Engineer: The target is redox-active disulfide protein 2 from Shewanella: MLYLQGNNMKRVSVLGDCDKCKKTEEMFKDISEEMAVDLIVKKDTDPQSLVKFKVTKTPAVVIDGELVHSGSVPSRADIEEWLRD
The starting antibody Fv is: VH: EVQLQESGPSLVKPSQTLSLTCSVTGDSITSGLWSWIRKFPGNKLEYMGYITLDGNIGYHPSLKSRISITRDTSKNQYYLQLNSVTTEDTATYYCARRALRYWGQGTSVTVSS VL: DIVLTQSPATLSVTPGDSVSLSCRASQSVDYFFHWYQQKSHESPRLLIKYENTLVSGIPSRFSGSGSGTDFTLSINSVETEDFGMYFCQQYLSSTRTFGGGTKLEIK

Structure prediction before any mutation:
């Protein structure tokens, strides 16, 4: 299955299954549309992911396999910066 | 709340350029993605293109050779130009923010001799 | 380009009926998939965003389901104000397309 041109598509996982985790996921979706940036966003509720990335507080944000944030809902400015480049 | 209003001619002759303005109130034109959409007779919708908060543009491939979307941030307006129109461009034209929530009321444009 | 095929083209129902409207994508679409309603002489309005999230202010009788290539808009107990056109829309990359629409009309 091929998507339209996914070479520069970022893959974001929001770790956790909390209300703040849902808010974080929605923020990524909203901001990616505002920036016209291709994005795959998934909520990851698997406890093994928390162990893998050594996360102690959710929500946590993993972008292209790298943990970039944990313990709070990220700011809009942080998300914009992460999605830029 | 955000409001959008389309303005421009209701009748354009074939081969001329269609020019429309979207006037925005309640938010800055630089705060998100702003779109043009049209609805043809027969209720088919076409997403024409957008301009982003950073001023980047994207166009529907079938229109790329004759469409232009621009903005004037001092007037809080953005614009559609469609060159070389034919009767197949007859449609209701909408401006919209993010295609998610806010649409203008639409303006009917007829292309006819 | 992703083609969205909506079916049926027209659906005639009596108020109180429950209905399902289908949208099928020519290739897999992730969560940037939305449903719009357009009543006669009105602008489209967003009903469901991101496949299944009900937009604030939209009645709970509307719901969205599906993923990948097969999506469904469900209306539980159609009311007289629900008649009109329904469009699906996808957004993948900078490419955005609409389905051909389903007309929901009174029987």
């Amino acid at each position: 299955m091929l998507y339209l041109q996914g070479n520069n598509m970022k893959r974001v996982s929001v770790l956790g299954d909390c209300d703040k985790c849902k808010k974080t996921e929605e923020m990524f979706k909203d901001i990616s549309e505002e920036m016209a940036v291709d994005l795959i966003v998934k909520k990851d509720t698997d406890p093994q992911s928390l162990v893998k990335f050594k996360v102690t507080k959710t929500p946590a944000v993993v972008i292209d396999g790298e943990l970039v944030h944990s313990g709070s809902v990220p700011s809009r400015a942080d998300i914009e910066e992460w999605l830029r480049d | 709340e955000v409001q959008l209003q389309e303005s421009g001619p209701s009748l354009v002759k074939p081969s001329q350029t269609l020019s429309l303005t979207c006037s925005v109130t309640g938010d800055s034109i630089t705060s998100g993605l702003w779109s043009w959409i049209r609805k043809f007779p027969g209720n088919k919708l076409e997403y024409m293109g957008y301009i982003t908060l950073d001023g980047n543009i994207g166009y529907h491939p079938s229109l790329k050779s004759r469409i232009s979307i621009t903005r004037d941030t001092s007037k809080n307006q953005y614009y559609l130009q469609l060159n070389s129109v034919t009767t197949e461009d007859t449609a209701t034209y909408y401006c919209a923010r993010r295609a998610l929530r806010y649409w203008g009321q639409g303006t009917s444009v007829t292309v006819s001799s | 380009d992703i083609v969205l095929t909506q079916s049926p083209a027209t659906l005639s129902v009596t108020p109180g009926d429950s209905v399902s409207l289908s949208c099928r994508a020519s290739q897999s679409v992730d969560y940037f998939f939305h449903w719009y309603q357009q009543k006669s002489h009105e602008s489209p309005r967003l009903l469901i965003k991101y496949e299944n999230t009900l937009v604030s202010g939209i009645p709970s009788r509307f719901s969205g389901s599906g993923s990948g290539t097969d999506f469904t808009l469900s209306i539980n107990s159609v009311e007289t104000e629900d008649f009109g056109m329904y469009f699906c829309q996808q957004y993948l990359s900078s490419t955005r397309t609409f389905g051909g629409g389903t007309k929901l009309e009174i029987k």

Analyst: All structures and effects on binding here are computed estimates, untested by experiment.

Engineer: Numbering sequentially along each chain, with H: and L: for the binder's heavy and light chains, how would you describe the impact of L:Phe32Tyr?

Analyst: Negligible, by prediction. The starting design has no reliable pose for comparison. The new CDR-L1 tyrosine hydrogen-bonds to target Ser32 without evident benefit, so the start remains the working design.

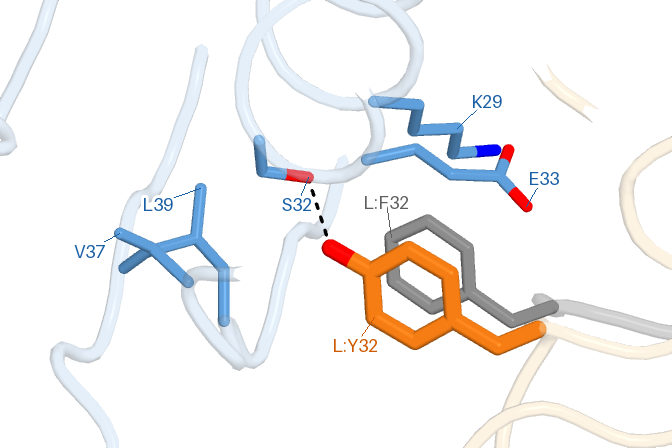
L:Phe32Tyr with target Lys29, Ser32 and Glu33, showing the old side chain in gray, the new in orange and the target's residues in blue. These views use one predicted model apiece and draw its polar contacts as dashes; the text goes by what most predictions agree on, which may be fewer bonds.

Engineer: Is complex formation favored or disfavored by L:Tyr50Thr?

Analyst: Disfavored, in the models. This CDR-L2 position trades a broad aromatic ring for a short, branched side chain. Neither version settles convincingly on the target, so contacts cannot explain the loss. Tyrosine stays.

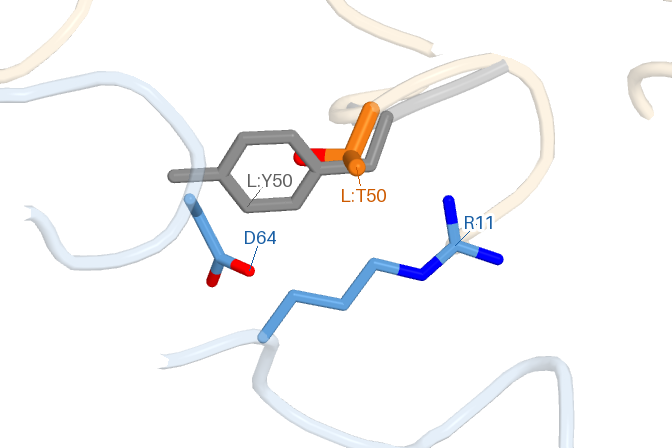
L:Tyr50Thr with target Arg11 and Asp64, the old binder laid onto the new pose.

Engineer: In which direction does L:Tyr50Asn push binding?

Analyst: Downward, the prediction says, and the pose is still uncertain. Two smaller polar replacements now fall short, which suggests that hydrogen-bonding ability alone cannot replace the ring. Tyrosine stays again.

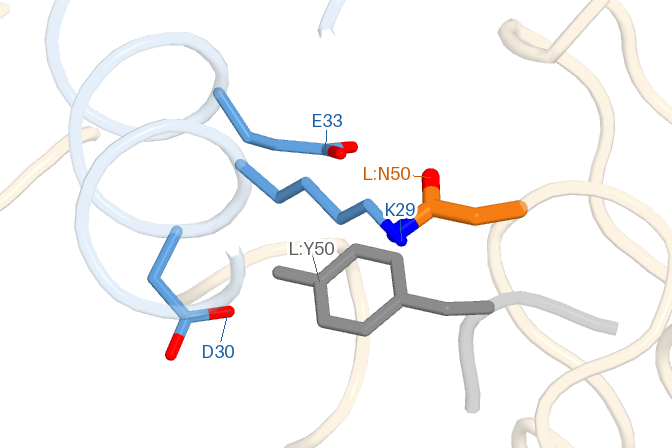
L:Tyr50Asn with target Lys29, Asp30 and Glu33.

Engineer: Does L:Gln27Arg leave the target bound more firmly?

Analyst: No, about as firmly, as modeled. The glutamine's contacts are uncertain, and the arginine's added charge in CDR-L1 finds no lasting partner on the target. The edit is dropped.

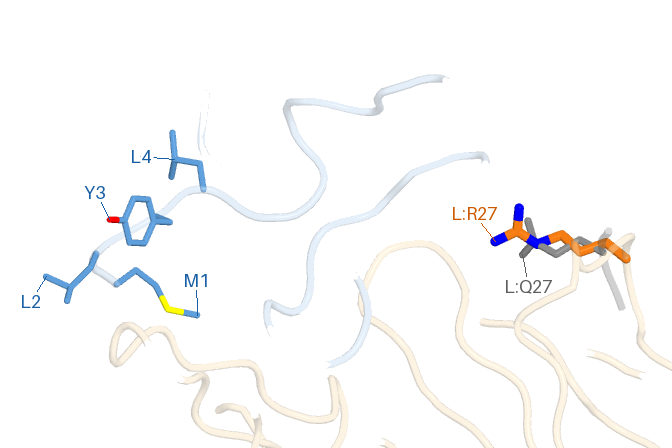
L:Gln27Arg with target Met1, Leu2, Tyr3 and Leu4.

Engineer: If the binder carried L:Glu51Ala, would binding get stronger?

Analyst: Yes, it is predicted to strengthen, and this becomes the working design. A credible pose emerges, yet the CDR-L2 alanine makes no consistent target contact. The target site is rich in acidic residues, so removing a negative charge may ease repulsion, though no direct contact shows that.

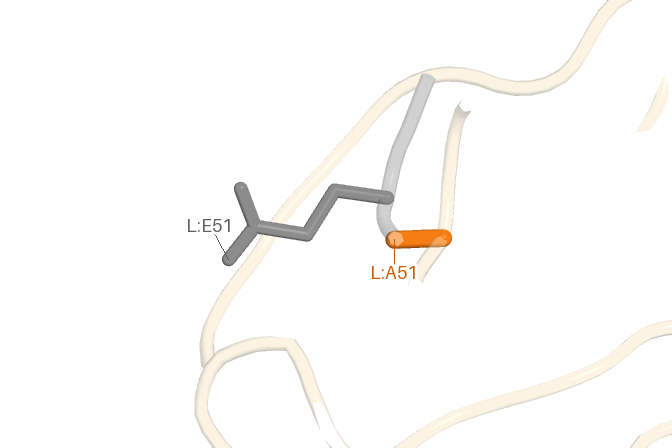
L:Glu51Ala, with no target residue close enough to draw.

Engineer: What impact does H:Thr52Met have on that design?

Analyst: Strongly negative, by prediction. The CDR-H2 threonine just grazes target Glu34, Met35 and Ala36, and with methionine the pose becomes unreliable. The longer side chain probably lacks room against this stretch, so threonine is kept.

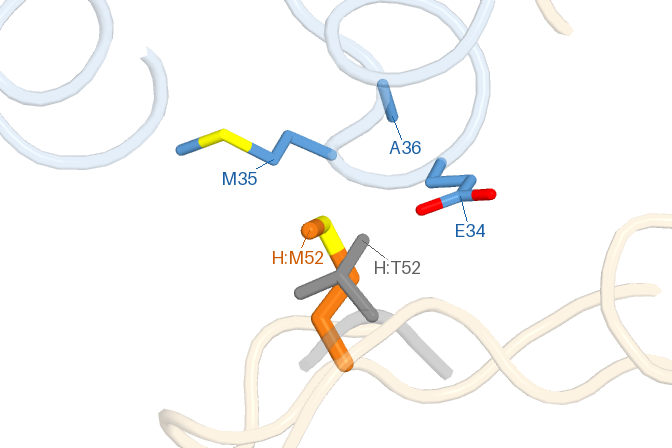
H:Thr52Met laid onto the earlier pose, with target Glu34, Met35 and Ala36.

Engineer: Does H:Leu53Tyr favor or disfavor the complex?

Analyst: It disfavors it, in the models. The CDR-H2 leucine rests against target Met35 and Glu80, whereas the tyrosine variant has no dependable placement. Leucine suits a nonpolar neighbor like methionine, and a larger, rigid ring may not fit. Leucine stays.

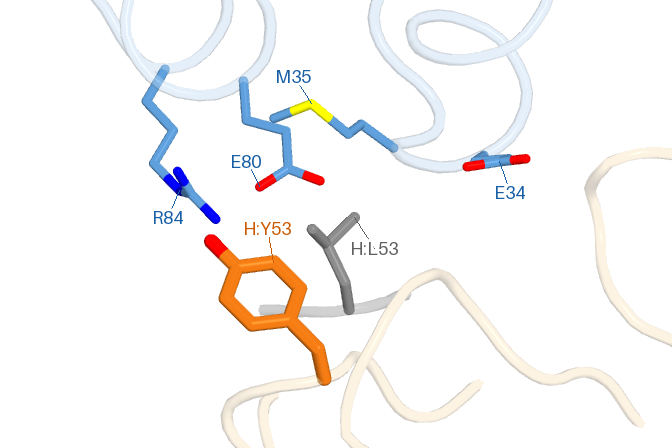
H:Leu53Tyr laid onto the earlier pose, with target Glu34, Met35, Glu80 and Arg84.

Engineer: Which way does H:Tyr50Phe move binding?

Analyst: Nowhere; predicted binding stays put. Either ring at this CDR-H2 position lies against target Ala36, so the hydroxyl appears dispensable. The working design is unchanged.

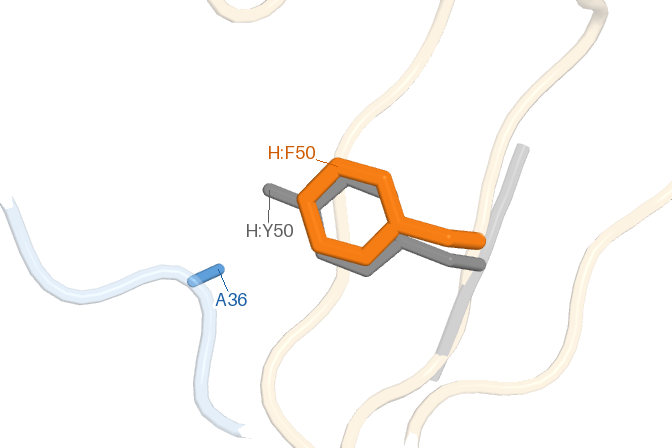
H:Tyr50Phe with target Ala36.

Engineer: Is the target held more firmly with H:Asp54Tyr?

Analyst: No, less firmly, as computed. The CDR-H2 aspartate sits against target Arg84 and forms a salt bridge with it, while tyrosine leans on target Met35 instead. Elsewhere, H:Arg98 leaves target Glu33 for Glu34, and L:Arg96 pairs with Glu33. The new packing apparently cannot repay the lost charge pair, so aspartate stays.

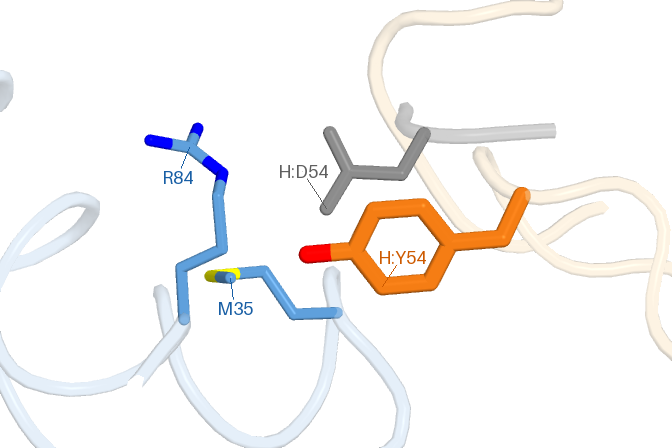
H:Asp54Tyr with target Met35 and Arg84.

Engineer: Would L:Ser93Gly strengthen binding?

Analyst: Yes, it is expected to, and it joins the working design. The CDR-L3 serine only brushes target Tyr3, whereas glycine hydrogen-bonds through its backbone to target Asp38. The pose shifts, and H:Arg98 trades its salt bridge and backbone hydrogen bond with target Glu33 for a salt bridge with Glu34. Glycine's flexibility may let the loop seat better.

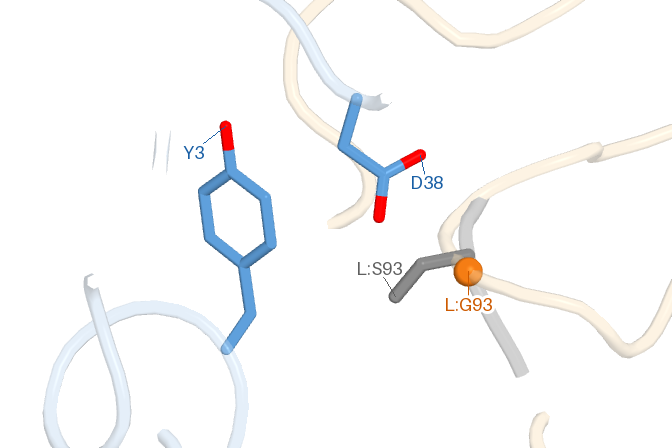
L:Ser93Gly with target Tyr3 and Asp38.

Engineer: How would you describe the impact of L:Asp30Tyr?

Analyst: Strongly positive, by prediction, and it is carried forward. The CDR-L1 aspartate hardly reaches target Ile40. Tyrosine nestles against target Gly6, Met9 and Ile40 and hydrogen-bonds to the Gly6 backbone. This largely nonpolar patch plausibly suits a ring with a polar tip much better than a carboxylate. L:Phe32 also gains packing with target Met9, as does H:Leu53 with Glu80, while L:Tyr31 moves its packing from target Val41 to Ile40.

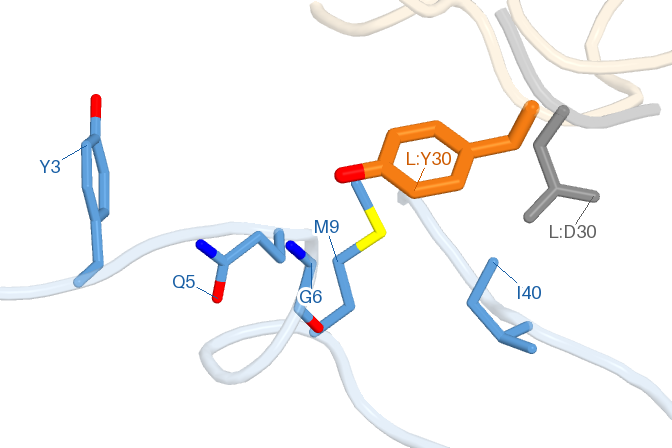
L:Asp30Tyr with target Gly6, Met9 and Ile40.

Engineer: Is complex formation favored or disfavored by H:Ala99Pro?

Analyst: Neither, in the models. Both residues at this CDR-H3 position lack persistent target contact. H:Arg98 gains packing and a salt bridge with target Glu33, while H:Leu53 loses its packing with target Glu80. These changes may cancel, and the edit is not kept.

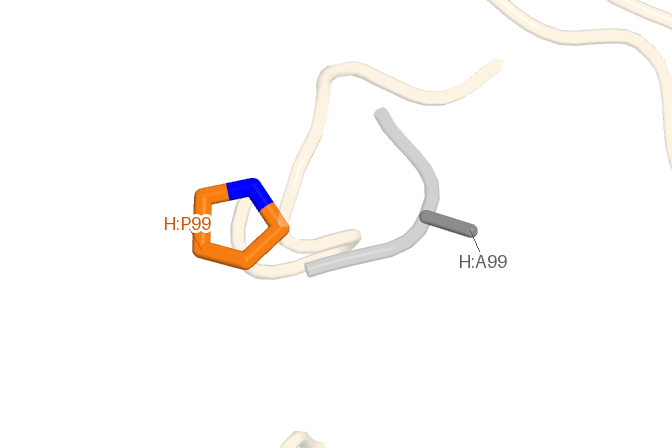
H:Ala99Pro, the old binder laid onto the new pose, with no target residue close enough to draw.

Engineer: In which direction does H:Tyr50Leu push binding?

Analyst: Neither way, as computed. Leucine gives up the tyrosine's contact with target Ala36, which suggests that this contact contributes little. The working design keeps tyrosine.

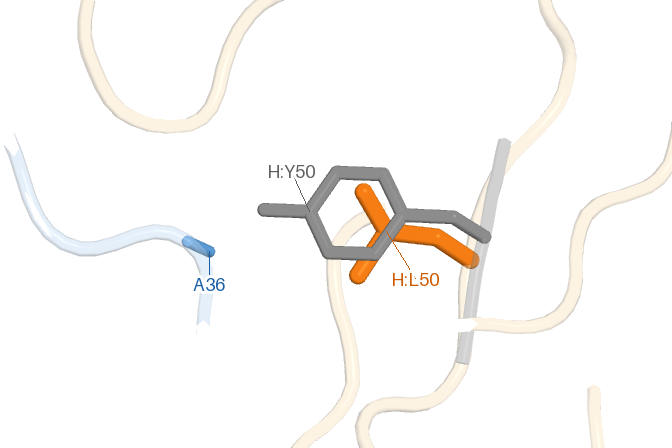
H:Tyr50Leu with target Ala36.

Engineer: Does H:Arg97Lys give a firmer hold than the working design?

Analyst: No, the predicted hold is about the same. The CDR-H3 arginine forms a salt bridge with target Glu34, while lysine has no regular partner. Keeping a positive charge nearby may be enough, but the contacts do not settle why the loss is tolerated. Arginine stays.

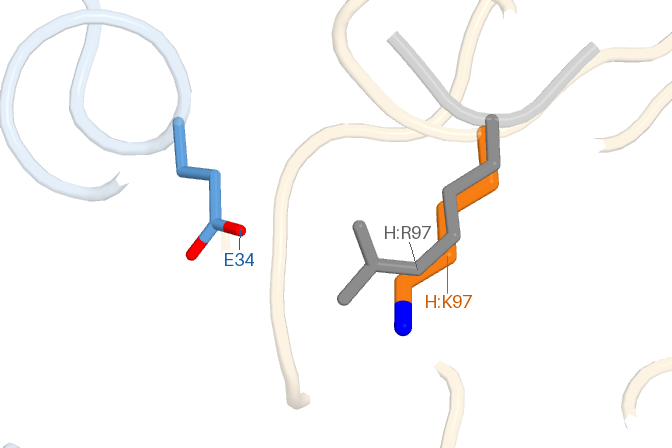
H:Arg97Lys with target Glu34.

Engineer: If the binder carried H:Leu100Met, would binding get stronger?

Analyst: No, it is expected to stay about the same. One hydrophobic residue replaces another in CDR-H3, and neither consistently engages the target. Nothing is carried forward from this round.

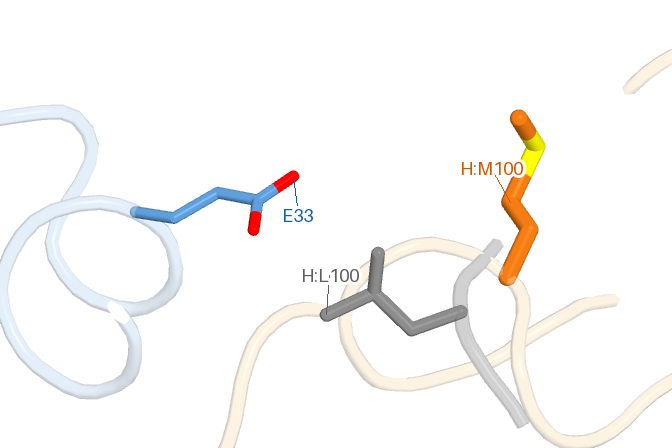
H:Leu100Met with target Glu33.

Engineer: What is the impact of H:Tyr50Phe on the current working design?

Analyst: Negligible again, by prediction. Both rings still meet target Ala36, so the intervening light-chain edits seem to create no need for the hydroxyl. The edit is left out.

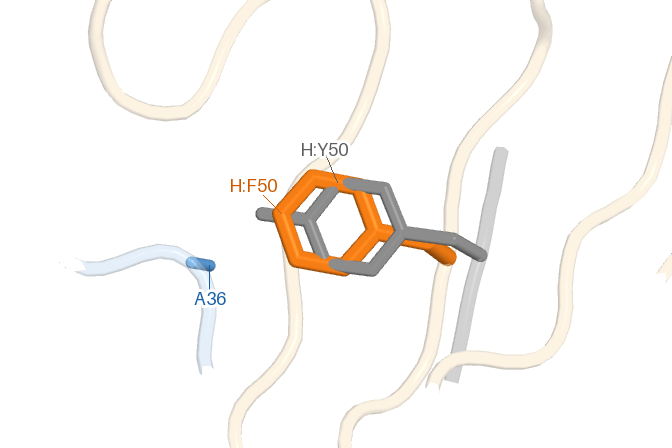
H:Tyr50Phe with target Ala36.

Engineer: Which design is best overall?

Analyst: The one carrying L:Asp30Tyr/L:Glu51Ala/L:Ser93Gly, predicted to bind far better than the start, with a confidently modeled interface: VH: EVQLQESGPSLVKPSQTLSLTCSVTGDSITSGLWSWIRKFPGNKLEYMGYITLDGNIGYHPSLKSRISITRDTSKNQYYLQLNSVTTEDTATYYCARRALRYWGQGTSVTVSS VL: DIVLTQSPATLSVTPGDSVSLSCRASQSVYYFFHWYQQKSHESPRLLIKYANTLVSGIPSRFSGSGSGTDFTLSINSVETEDFGMYFCQQYLGSTRTFGGGTKLEIK

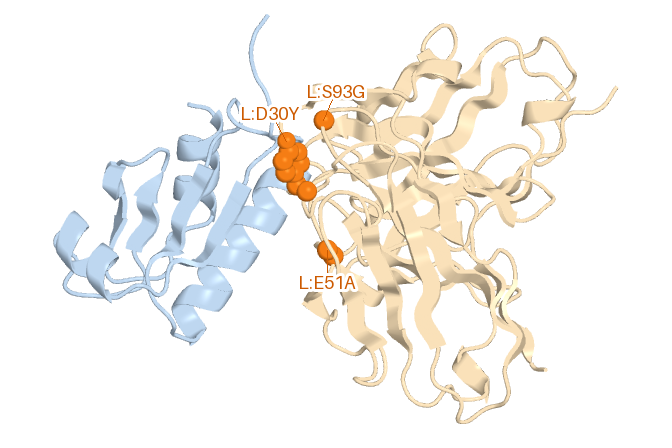
The whole final complex, with the target pale blue, the binder pale orange and side chains that differ from the start as orange spheres.

Engineer: What does this target want from a binder?

Analyst: The predictions favor aromatic side chains in CDR-L1, where L:Tyr30, L:Tyr31 and L:Phe32 cover the patch around target Met9 and Ile40, and both tyrosines hydrogen-bond to the target backbone. They also favor flexible L:Gly93 beside target Asp38, and small, neutral L:Ala51 over glutamate.

In the model, positive side chains meet the target's acidic helix: L:Lys49 pairs with Glu26 and Asp30, H:Arg98 with Asp30 and Glu34, and H:Arg97 with Glu34, though lysine is tolerated at that last position. L:Tyr50 packs and hydrogen-bonds at target Lys29 and Asp30. L:His34 and L:Tyr91 contact target Glu33, but no round tests them. In CDR-H2, the predictions prefer compact H:Thr52 and aliphatic H:Leu53 against target Met35, and acidic H:Asp54 opposite target Arg84.

They argue against bulkier replacements at those three CDR-H2 positions and small polar replacements for L:Tyr50. The edits tried at H:Tyr50, H:Ala99 and H:Leu100 make little predicted difference.